Nanobody side chains at the surface of a Pseudoxanthomonas cytochrome c

The histidine of a CxxCH heme-attachment motif marks this site on a mono/diheme cytochrome c family protein from Pseudoxanthomonas, possibly a single domain of it. The binder is a 121-residue nanobody. Every structure and outcome here is a computed prediction, with no assay behind it.

Target: MGASGQAADAVPFTAQQSAQGARVYAQHCAACHGQQLEGFSGPVLAGPAFYGREMGVPLHATFQYMAREMPVGRPGSLRREDYAALMALILEKNGYPAGDVALDYDTALHADAPLYFHRP

Starting nanobody: QVQLVESGGGLVQPGGSLRLSCAASGIDIRDYFVGWYRQAPGKQRELVARSNPLGRAIYADSVKGRFTISRDNDKSTVYLQMNSLKPEDTAVYYCNIKLERFLGIGDYESWGQGTQVTVSS

Modelled complex:
């Protein structure tokens, strides 16, 4: 049997990585972006109000800005692995499937895969 | 096209109550930030209350404990319950619906035409 069609939206990250992201998020991000990434004083990061597929926003655009500018007040202050873990959380909460390969910081900096909310 | 129409304003005595409504058409408000702003003569428009899609709200200090923002997604309507009104609450009140995404990509904002609230001394 032939291989499945292209998995254009596949981005590697693990469930363990997303769980680490949740801990980092609760500590550094949730006050502004909401407990469920829904937005509050800061913009939405996941869910139906996040990016749509048609917008074509690449993952690296979000990651580069987050790694450089966040958290507000202490930009760039987290460890590289924590930024990768935060990205994994954002992916999971937007409906991307976890797998067995961790998201690497340098991979995330250059990832062209679109970042958007996957409707159920 | 999106339209926001406020109603429920009027003249009220100090200590009284009013409930403002904002009927939204052409948009599904479920996923949006909703808010109320006000502008008194000679002053800048200021935030009164804002609610995220999950119902968490921010209030201006001057209205905390007296005003409550809410919404009914099935009726596409945003509300502001105003209790214990003071002359200082006199202003035109504007409904606002907003969507802010990371990086500002695809942001959206819409305003109503406003409704006058006058609290007589």
């Amino acid at each position: 049997m032939g291989a499945s069609g292209q998995a254009a939206d596949a981005v590697p990250f693990t469930a363990q990585q997303s769980a680490q992201g949740a801990r980092v998020y609760a500590q550094h991000c949730a006050a502004c972006h909401g407990q469920q990434l829904e937005g509050f004083s800061g913009p939405v990061l996941a869910g139906p109000a996040f990016y749509g597929r048609e917008m074509g926003v690449p993952l690296h655009a979000t990651f580069q800005y987050m790694a450089r500018e966040m958290p507000v007040g202490r930009p760039g202050s987290l460890r590289r692995e924590d930024y990768a873990a935060l990205m994994a959380l954002i992916l999971e909460k937007n409906g991307y499937p976890a797998g067995d390969v961790a998201l690497d910081y340098d991979t995330a900096l250059h990832a062209d895969a679109p970042l958007y909310f996957h409707r159920p | 096209q999106v339209q926001l129409v406020e109603s429920g304003g009027g003249l009220v005595q100090p200590g009284g109550s009013l409930r403002l409504s904002c009927a939204a058409s052409g948009i599904d408000i479920r996923d949006y930030f909703v808010g109320w702003y006000r502008q008194a003569p000679g002053k800048q428009r200021e935030l009164v209350a804002r609610s995220n899609p999950l119902g968490r709200a921010i209030y201006a200090d001057s209205v905390k404990g007296r005003f409550t923002i809410s919404r009914d997604n099935d009726k596409s309507t945003v509300y502001l319950q105003m209790n214990s009104l003071k002359p200082e609450d006199t202003a035109v009140y504007y409904c606002n619906i907003k969507l802010e995404r990371f990086l500002g990509i695809g942001d959206y904002e819409s305003w109503g035409q406003g409704t006058q609230v006058t609290v007589s001394s």

Numbering runs sequentially along each chain, without an antibody scheme. Each variant is made from, and compared with, the best design so far, and its swaps carry forward only where stated.

Variant 1. In the binder, D31 of CDR1 rests on target P48 and A49, and R56 of CDR2 on target F40. What does D31Y/R56S do? Result: it is expected to be a stronger binder, and both swaps carry forward. Y31 keeps the same partners, S56 only grazes F40, and binder L103 gains target T62. A ring plausibly suits the nonpolar proline and alanine better than a carboxylate does.

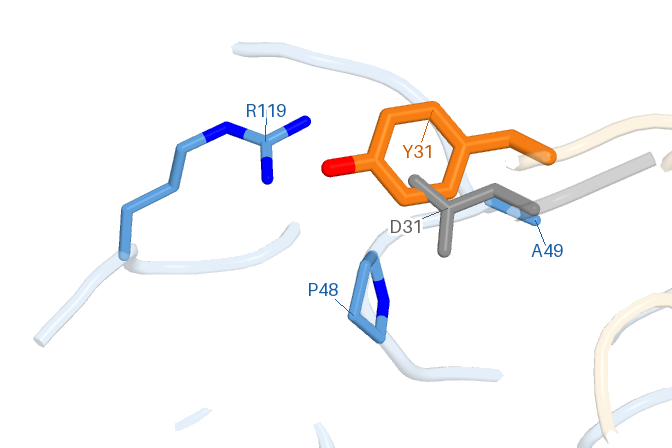
D31Y beside target P48, A49 and R119, with the old side chain gray, the new one orange and target residues blue. The close-ups each come from a single predicted structure, whose polar contacts are dashed; the text counts only contacts that most of the models share.

Variant 2. Binder F102, in CDR3, sits among target H33, L45, T62, Y65, M66 and M70, while Y31 covers P48 and A49. How does Y31D/F102I compare? Result: a weaker binder is expected. I102 picks up target F50 but loses H33, M66 and M70, and D31 hardly reaches its partners. Both swaps shrink nonpolar contact, so either could be responsible.

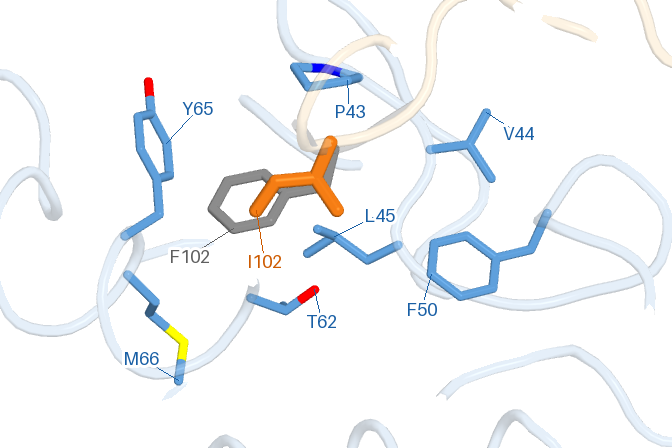
F102I among target P43, V44, L45, F50, T62, Y65 and M66.

Variant 3. Binder L54 touches target Q36 and E38, R101 lies on target A49, F50 and Y51, and G104 hydrogen-bonds to Y51 through its backbone. What follows from L54S/R101M/G104R? Result: this is expected to be a much weaker binder. No reliable bound arrangement emerges, so contacts cannot single out a cause.

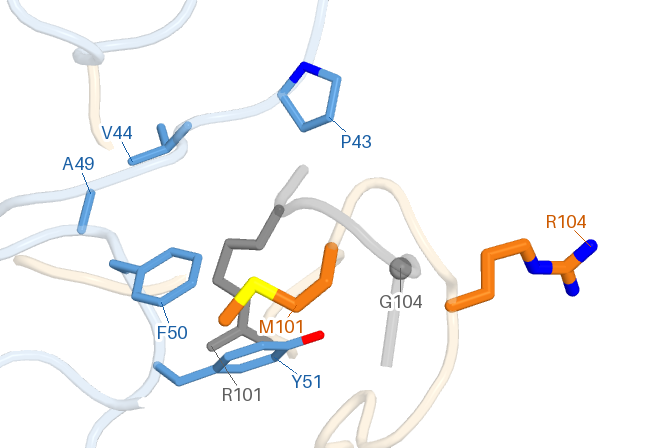
R101M and G104R near target P43, V44, A49, F50 and Y51.

Variant 4. In CDR2, R50 hydrogen-bonds to the backbone of target F40 and P53 skims target E38 and A49; binder F102 occupies its pocket. What about R50K/P53I/F102Q? Result: the expectation is a much weaker binder, with no trustworthy placement. A polar amide in a largely hydrophobic pocket may be costly, though the other swaps could contribute.

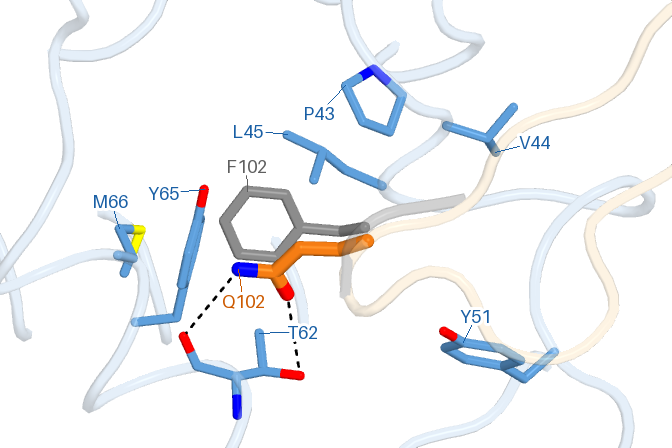
F102Q with target P43, V44, L45, Y51, T62, Y65 and M66.

Variant 5. Binder F33, in CDR1, lies against target G39, F40 and V44. How does F33W fare? Result: this swap alone is expected to give a much weaker binder, and the model cannot dock it with confidence. The larger indole probably does not fit against this loop.

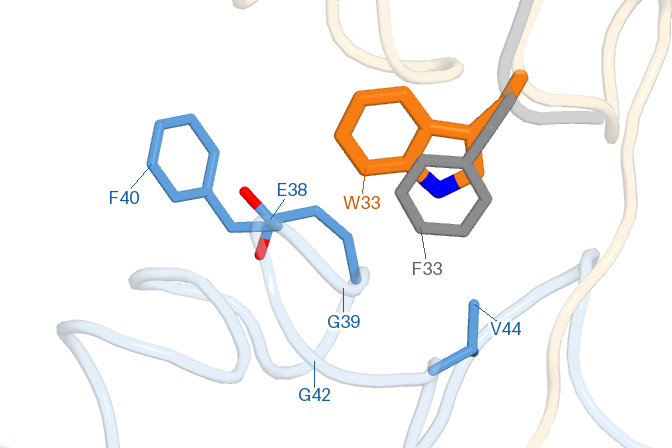
F33W beside target E38, G39, F40, G42 and V44.

Variant 6. Besides F33 on that loop, binder I105 contacts target Y51 and V57, and G106 brushes target M55. What does F33I/I105Y/G106R bring? Result: a much weaker binder is expected, and its position on the target is uncertain. Losing the ring at 33 or adding bulk to CDR3 could each explain it.

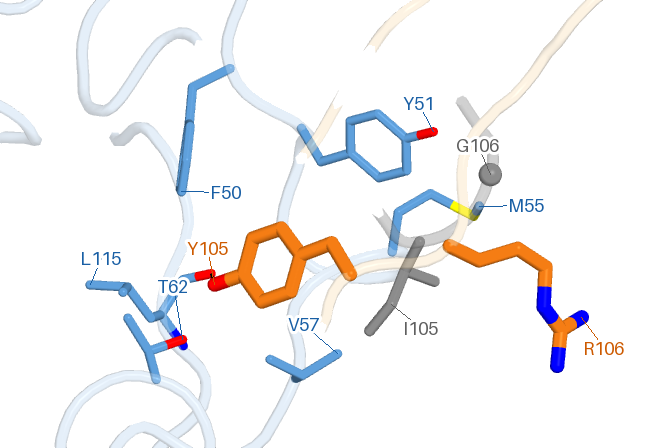
I105Y and G106R near target F50, Y51, M55, V57, T62 and L115.

Variant 7. Binder L103 leans on helical target residues A61, T62 and Y65, and G104 bonds to target Y51. Where does L103I/G104S lead? Result: it is expected to be a weaker binder. I103 loses T62, S104 holds no lasting contact, and binder F102 loses its backbone bond to target V44. Binder R101 gains hydrogen bonds to the target backbone, but these apparently do not offset a shift in CDR3.

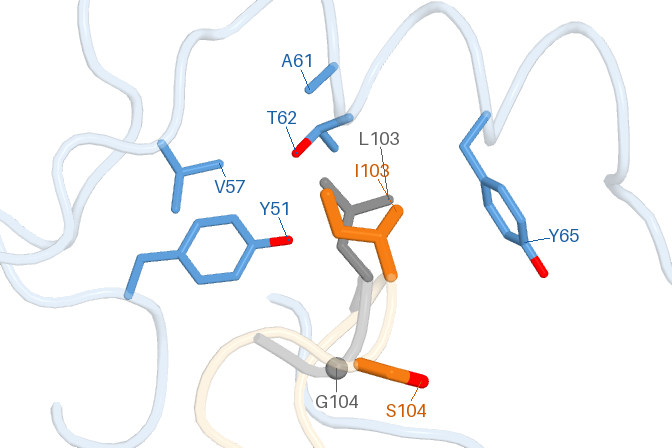
L103I and G104S with target Y51, V57, A61, T62 and Y65.

Variant 8. Binder E100, in CDR3, touches target P43 and pairs backbone to backbone with target V44. What is the effect of E100W? Result: a stronger binder is expected, and W100 carries forward. It keeps the pairing and spreads across target S41, G42 and P43, although binder R50 loses its bond to target F40. A flat indole likely covers these small, uncharged residues better than glutamate does.

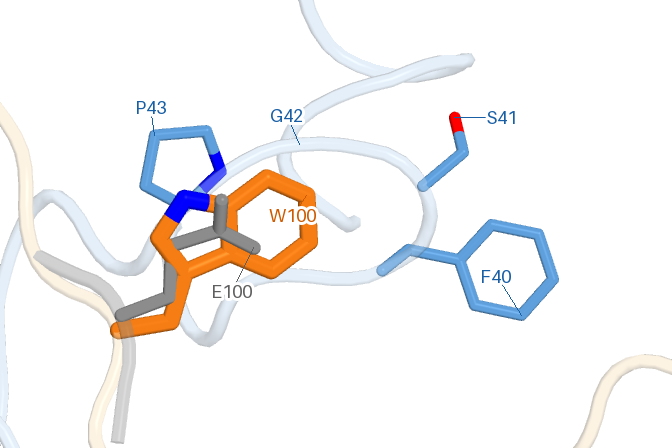
E100W beside target F40, S41, G42 and P43.

Variant 9. Binder I58, in CDR2, rests on target F40, and R101 on target A49, F50 and Y51. How does I58L/R101K perform? Result: the pair is expected to make a weaker binder. Both new residues keep the old partners, so the contacts leave the loss unexplained.

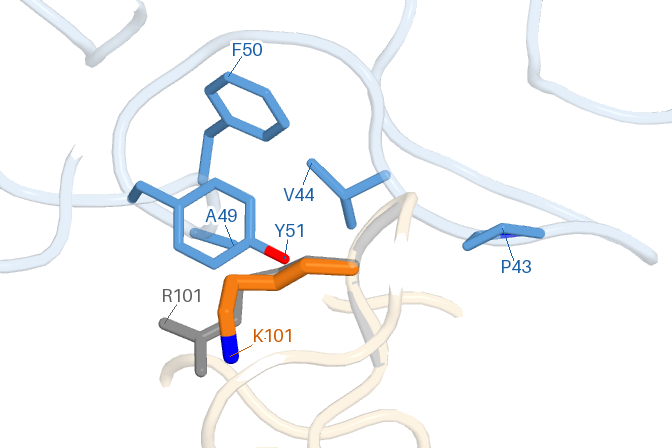
R101K near target P43, V44, A49, F50 and Y51.

Variant 10. What does I58L do by itself, again replacing the isoleucine on target F40? Result: it is expected to be an equally strong binder, more or less. L58 still meets F40. This points to R101K as the liability in variant 9, perhaps because lysine lacks arginine's flat guanidinium for lying against aromatic rings.

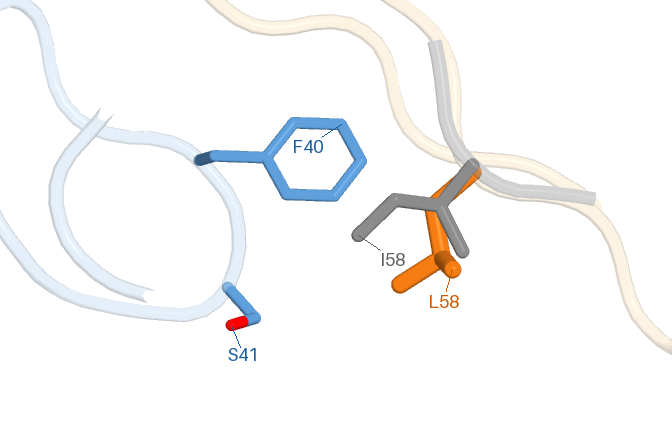
I58L beside target F40 and S41.

Variant 11. With binder I58 on target F40 and G104 bonded to target Y51, what comes of I58Y/G104R? Result: a weaker binder is expected. Both contacts survive and offer no explanation. Glycine may allow a turn that other residues strain, consistent with variants 3 and 7, but it is never swapped alone.

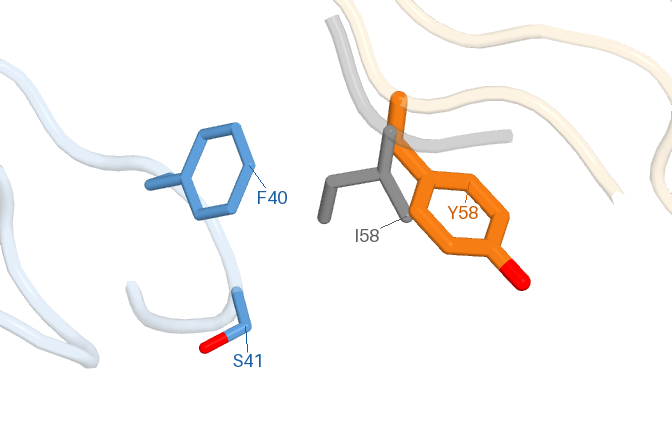
I58Y beside target F40 and S41.

Variant 12. Binder S56 now touches target F40. What happens when S56R restores the starting residue? Result: the expected binding strength is about unchanged. R56 meets F40 too. That indifference suggests D31Y supplied the gain in variant 1.

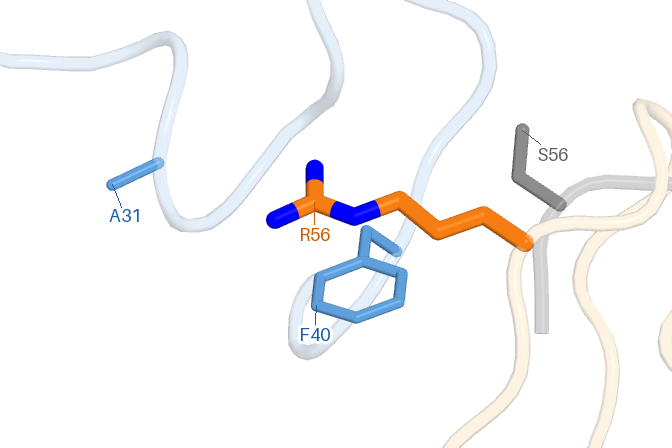
S56R near target A31 and F40.

Variant 13. Binder L54 touches target E38, I58 touches target F40, and F102 sits in its pocket. How does L54Y/I58A/F102M turn out? Result: it is expected to be a weaker binder. Y54 adds a hydrogen bond to the backbone of target A49 and A58 still reaches F40, but M102 loses target H33, Y65 and M70. An underfilled pocket is a plausible cause, though not an isolated one.

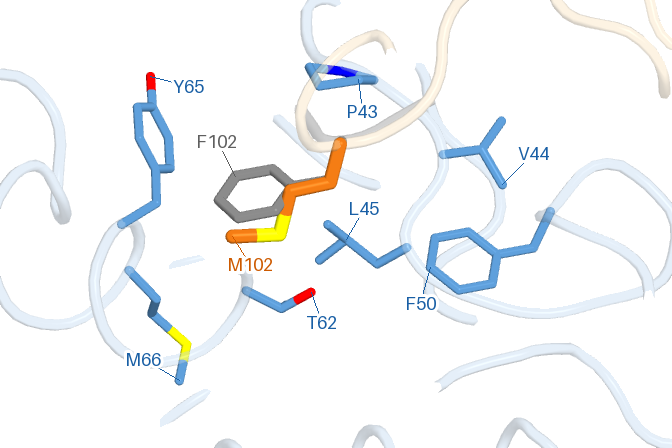
F102M among target P43, V44, L45, F50, T62, Y65 and M66.

Variant 14. Binder R30, in CDR1, has no persistent partner on the target. What does R30A change? Result: a comparable binder is expected. A30 has no partner either, so this side chain seems to lie outside the interface.

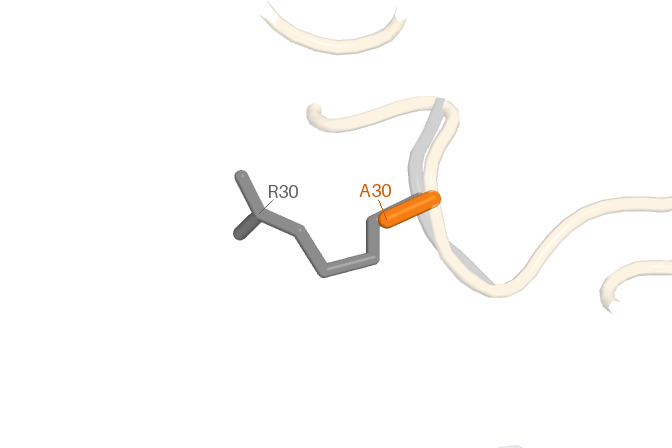
R30A, with no target residue near enough to draw.

Variant 15. Binder P53 skims target E38 and A49, while S56 and I58 touch target F40. What does P53L/S56R/I58L yield? Result: it is expected to be a stronger binder, and all three swaps carry forward. The contacts stay the same and do not show why. Since S56R and I58L are each neutral alone, P53L is the likeliest contributor, perhaps by relaxing CDR2, though the swaps may act together.

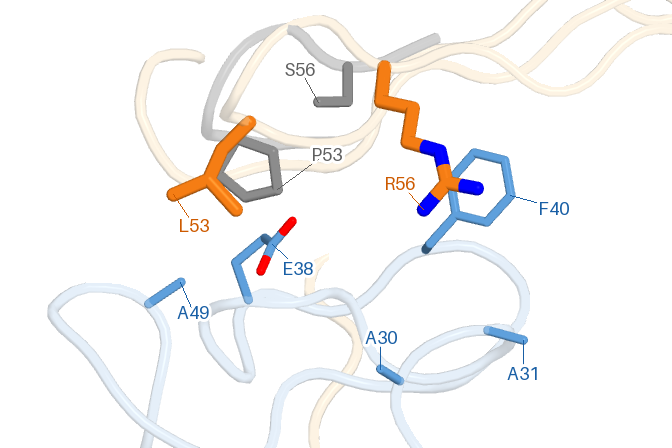
P53L and S56R near target A30, A31, E38, F40 and A49.

Variant 16. Binder Y31 covers target P48 and A49, F33 meets target G39, F40 and V44, and L53 grazes target E38 and A49. What of Y31E/F33L/L53F? Result: a much weaker binder is expected. E31 adds a salt bridge to target R119 and F53 reaches P48, but L33 retains only a faint touch on F40. The new contacts apparently cannot make up for the lost CDR1 rings.

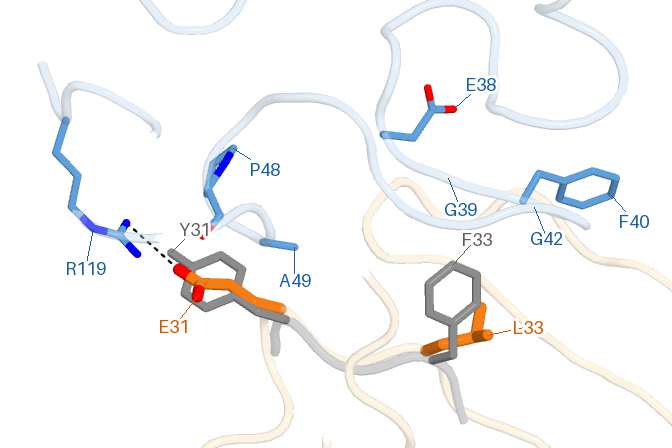
Y31E and F33L with target E38, G39, F40, G42, P48, A49 and R119.

Variant 17. What if F33T replaces the ring lying on target G39, F40 and V44? Result: this is expected to be a much weaker binder. T33 makes no stable contact, and binder I105 loses target V57. Taken with F33W, this suggests a space closely matched to phenylalanine.

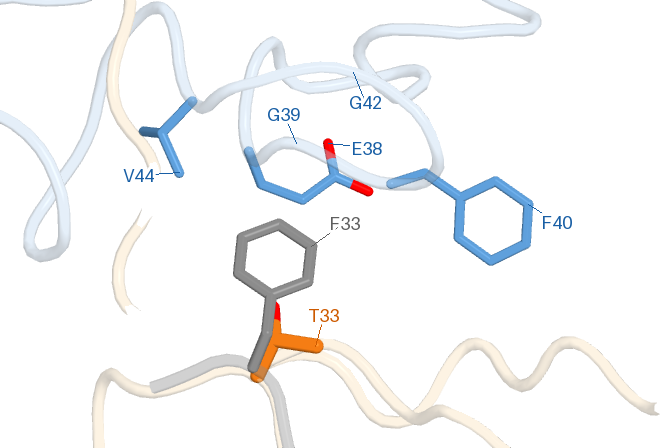
F33T beside target E38, G39, F40, G42 and V44.

Variant 18. Binder N52, in CDR2, hydrogen-bonds to the backbone of target G39. How does N52T compare? Result: the expectation is a weaker binder. T52 touches target F40 but gives up the bond, probably because its shorter side chain cannot reach as the amide does.

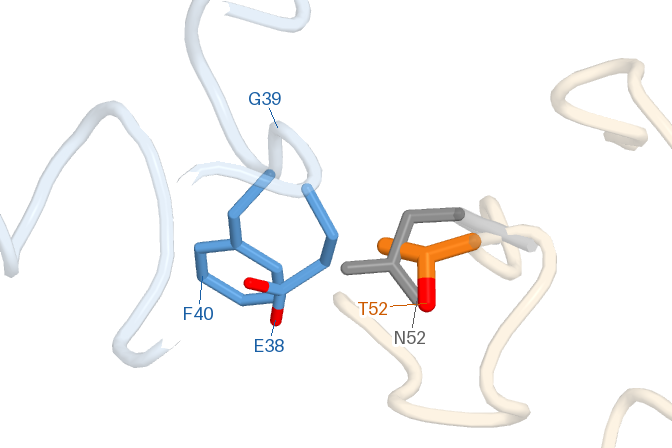
N52T beside target E38, G39 and F40.

The best design overall is variant 15, which differs from the start by D31Y/P53L/I58L/E100W. It has a confidently modelled interface and is expected to be a much stronger binder than the starting nanobody.

Final nanobody: QVQLVESGGGLVQPGGSLRLSCAASGIDIRYYFVGWYRQAPGKQRELVARSNLLGRALYADSVKGRFTISRDNDKSTVYLQMNSLKPEDTAVYYCNIKLWRFLGIGDYESWGQGTQVTVSS

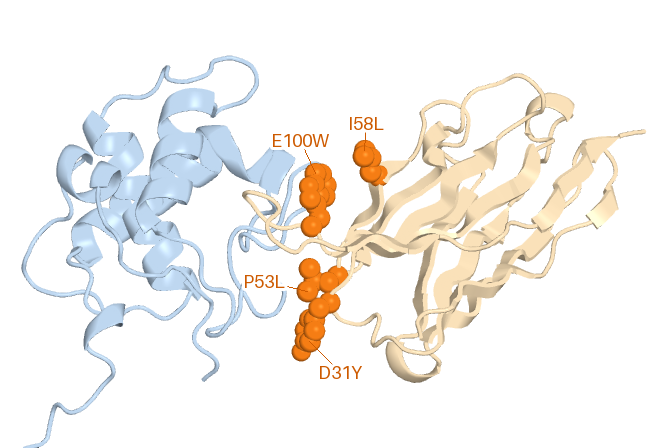
The final complex, with the target pale blue, the binder pale orange and side chains that differ from the start as orange spheres.

Against this target, the predictions favor aromatic rings fitted to mostly uncharged surfaces. Single swaps support phenylalanine at binder position 33 on target G39, F40 and V44, tryptophan at 100 over target S41, G42 and P43, and asparagine at 52 bonding to the G39 backbone. Less direct evidence favors tyrosine at 31 on target P48 and A49, arginine at 101 along target A49, F50 and Y51, leucine at 53, and phenylalanine at 102 in the pocket beside target H33. Binder L103, G104 and I105 complete the CDR3 contact with target Y51, V57 and the nearby helix, while positions 30, 56 and 58 accept some change.

The predictions argue against a larger or smaller residue at 33 and, more tentatively, against removing the ring at 102 or the glycine at 104. They also discourage trading well-fitted nonpolar contact for an extra salt bridge or hydrogen bond.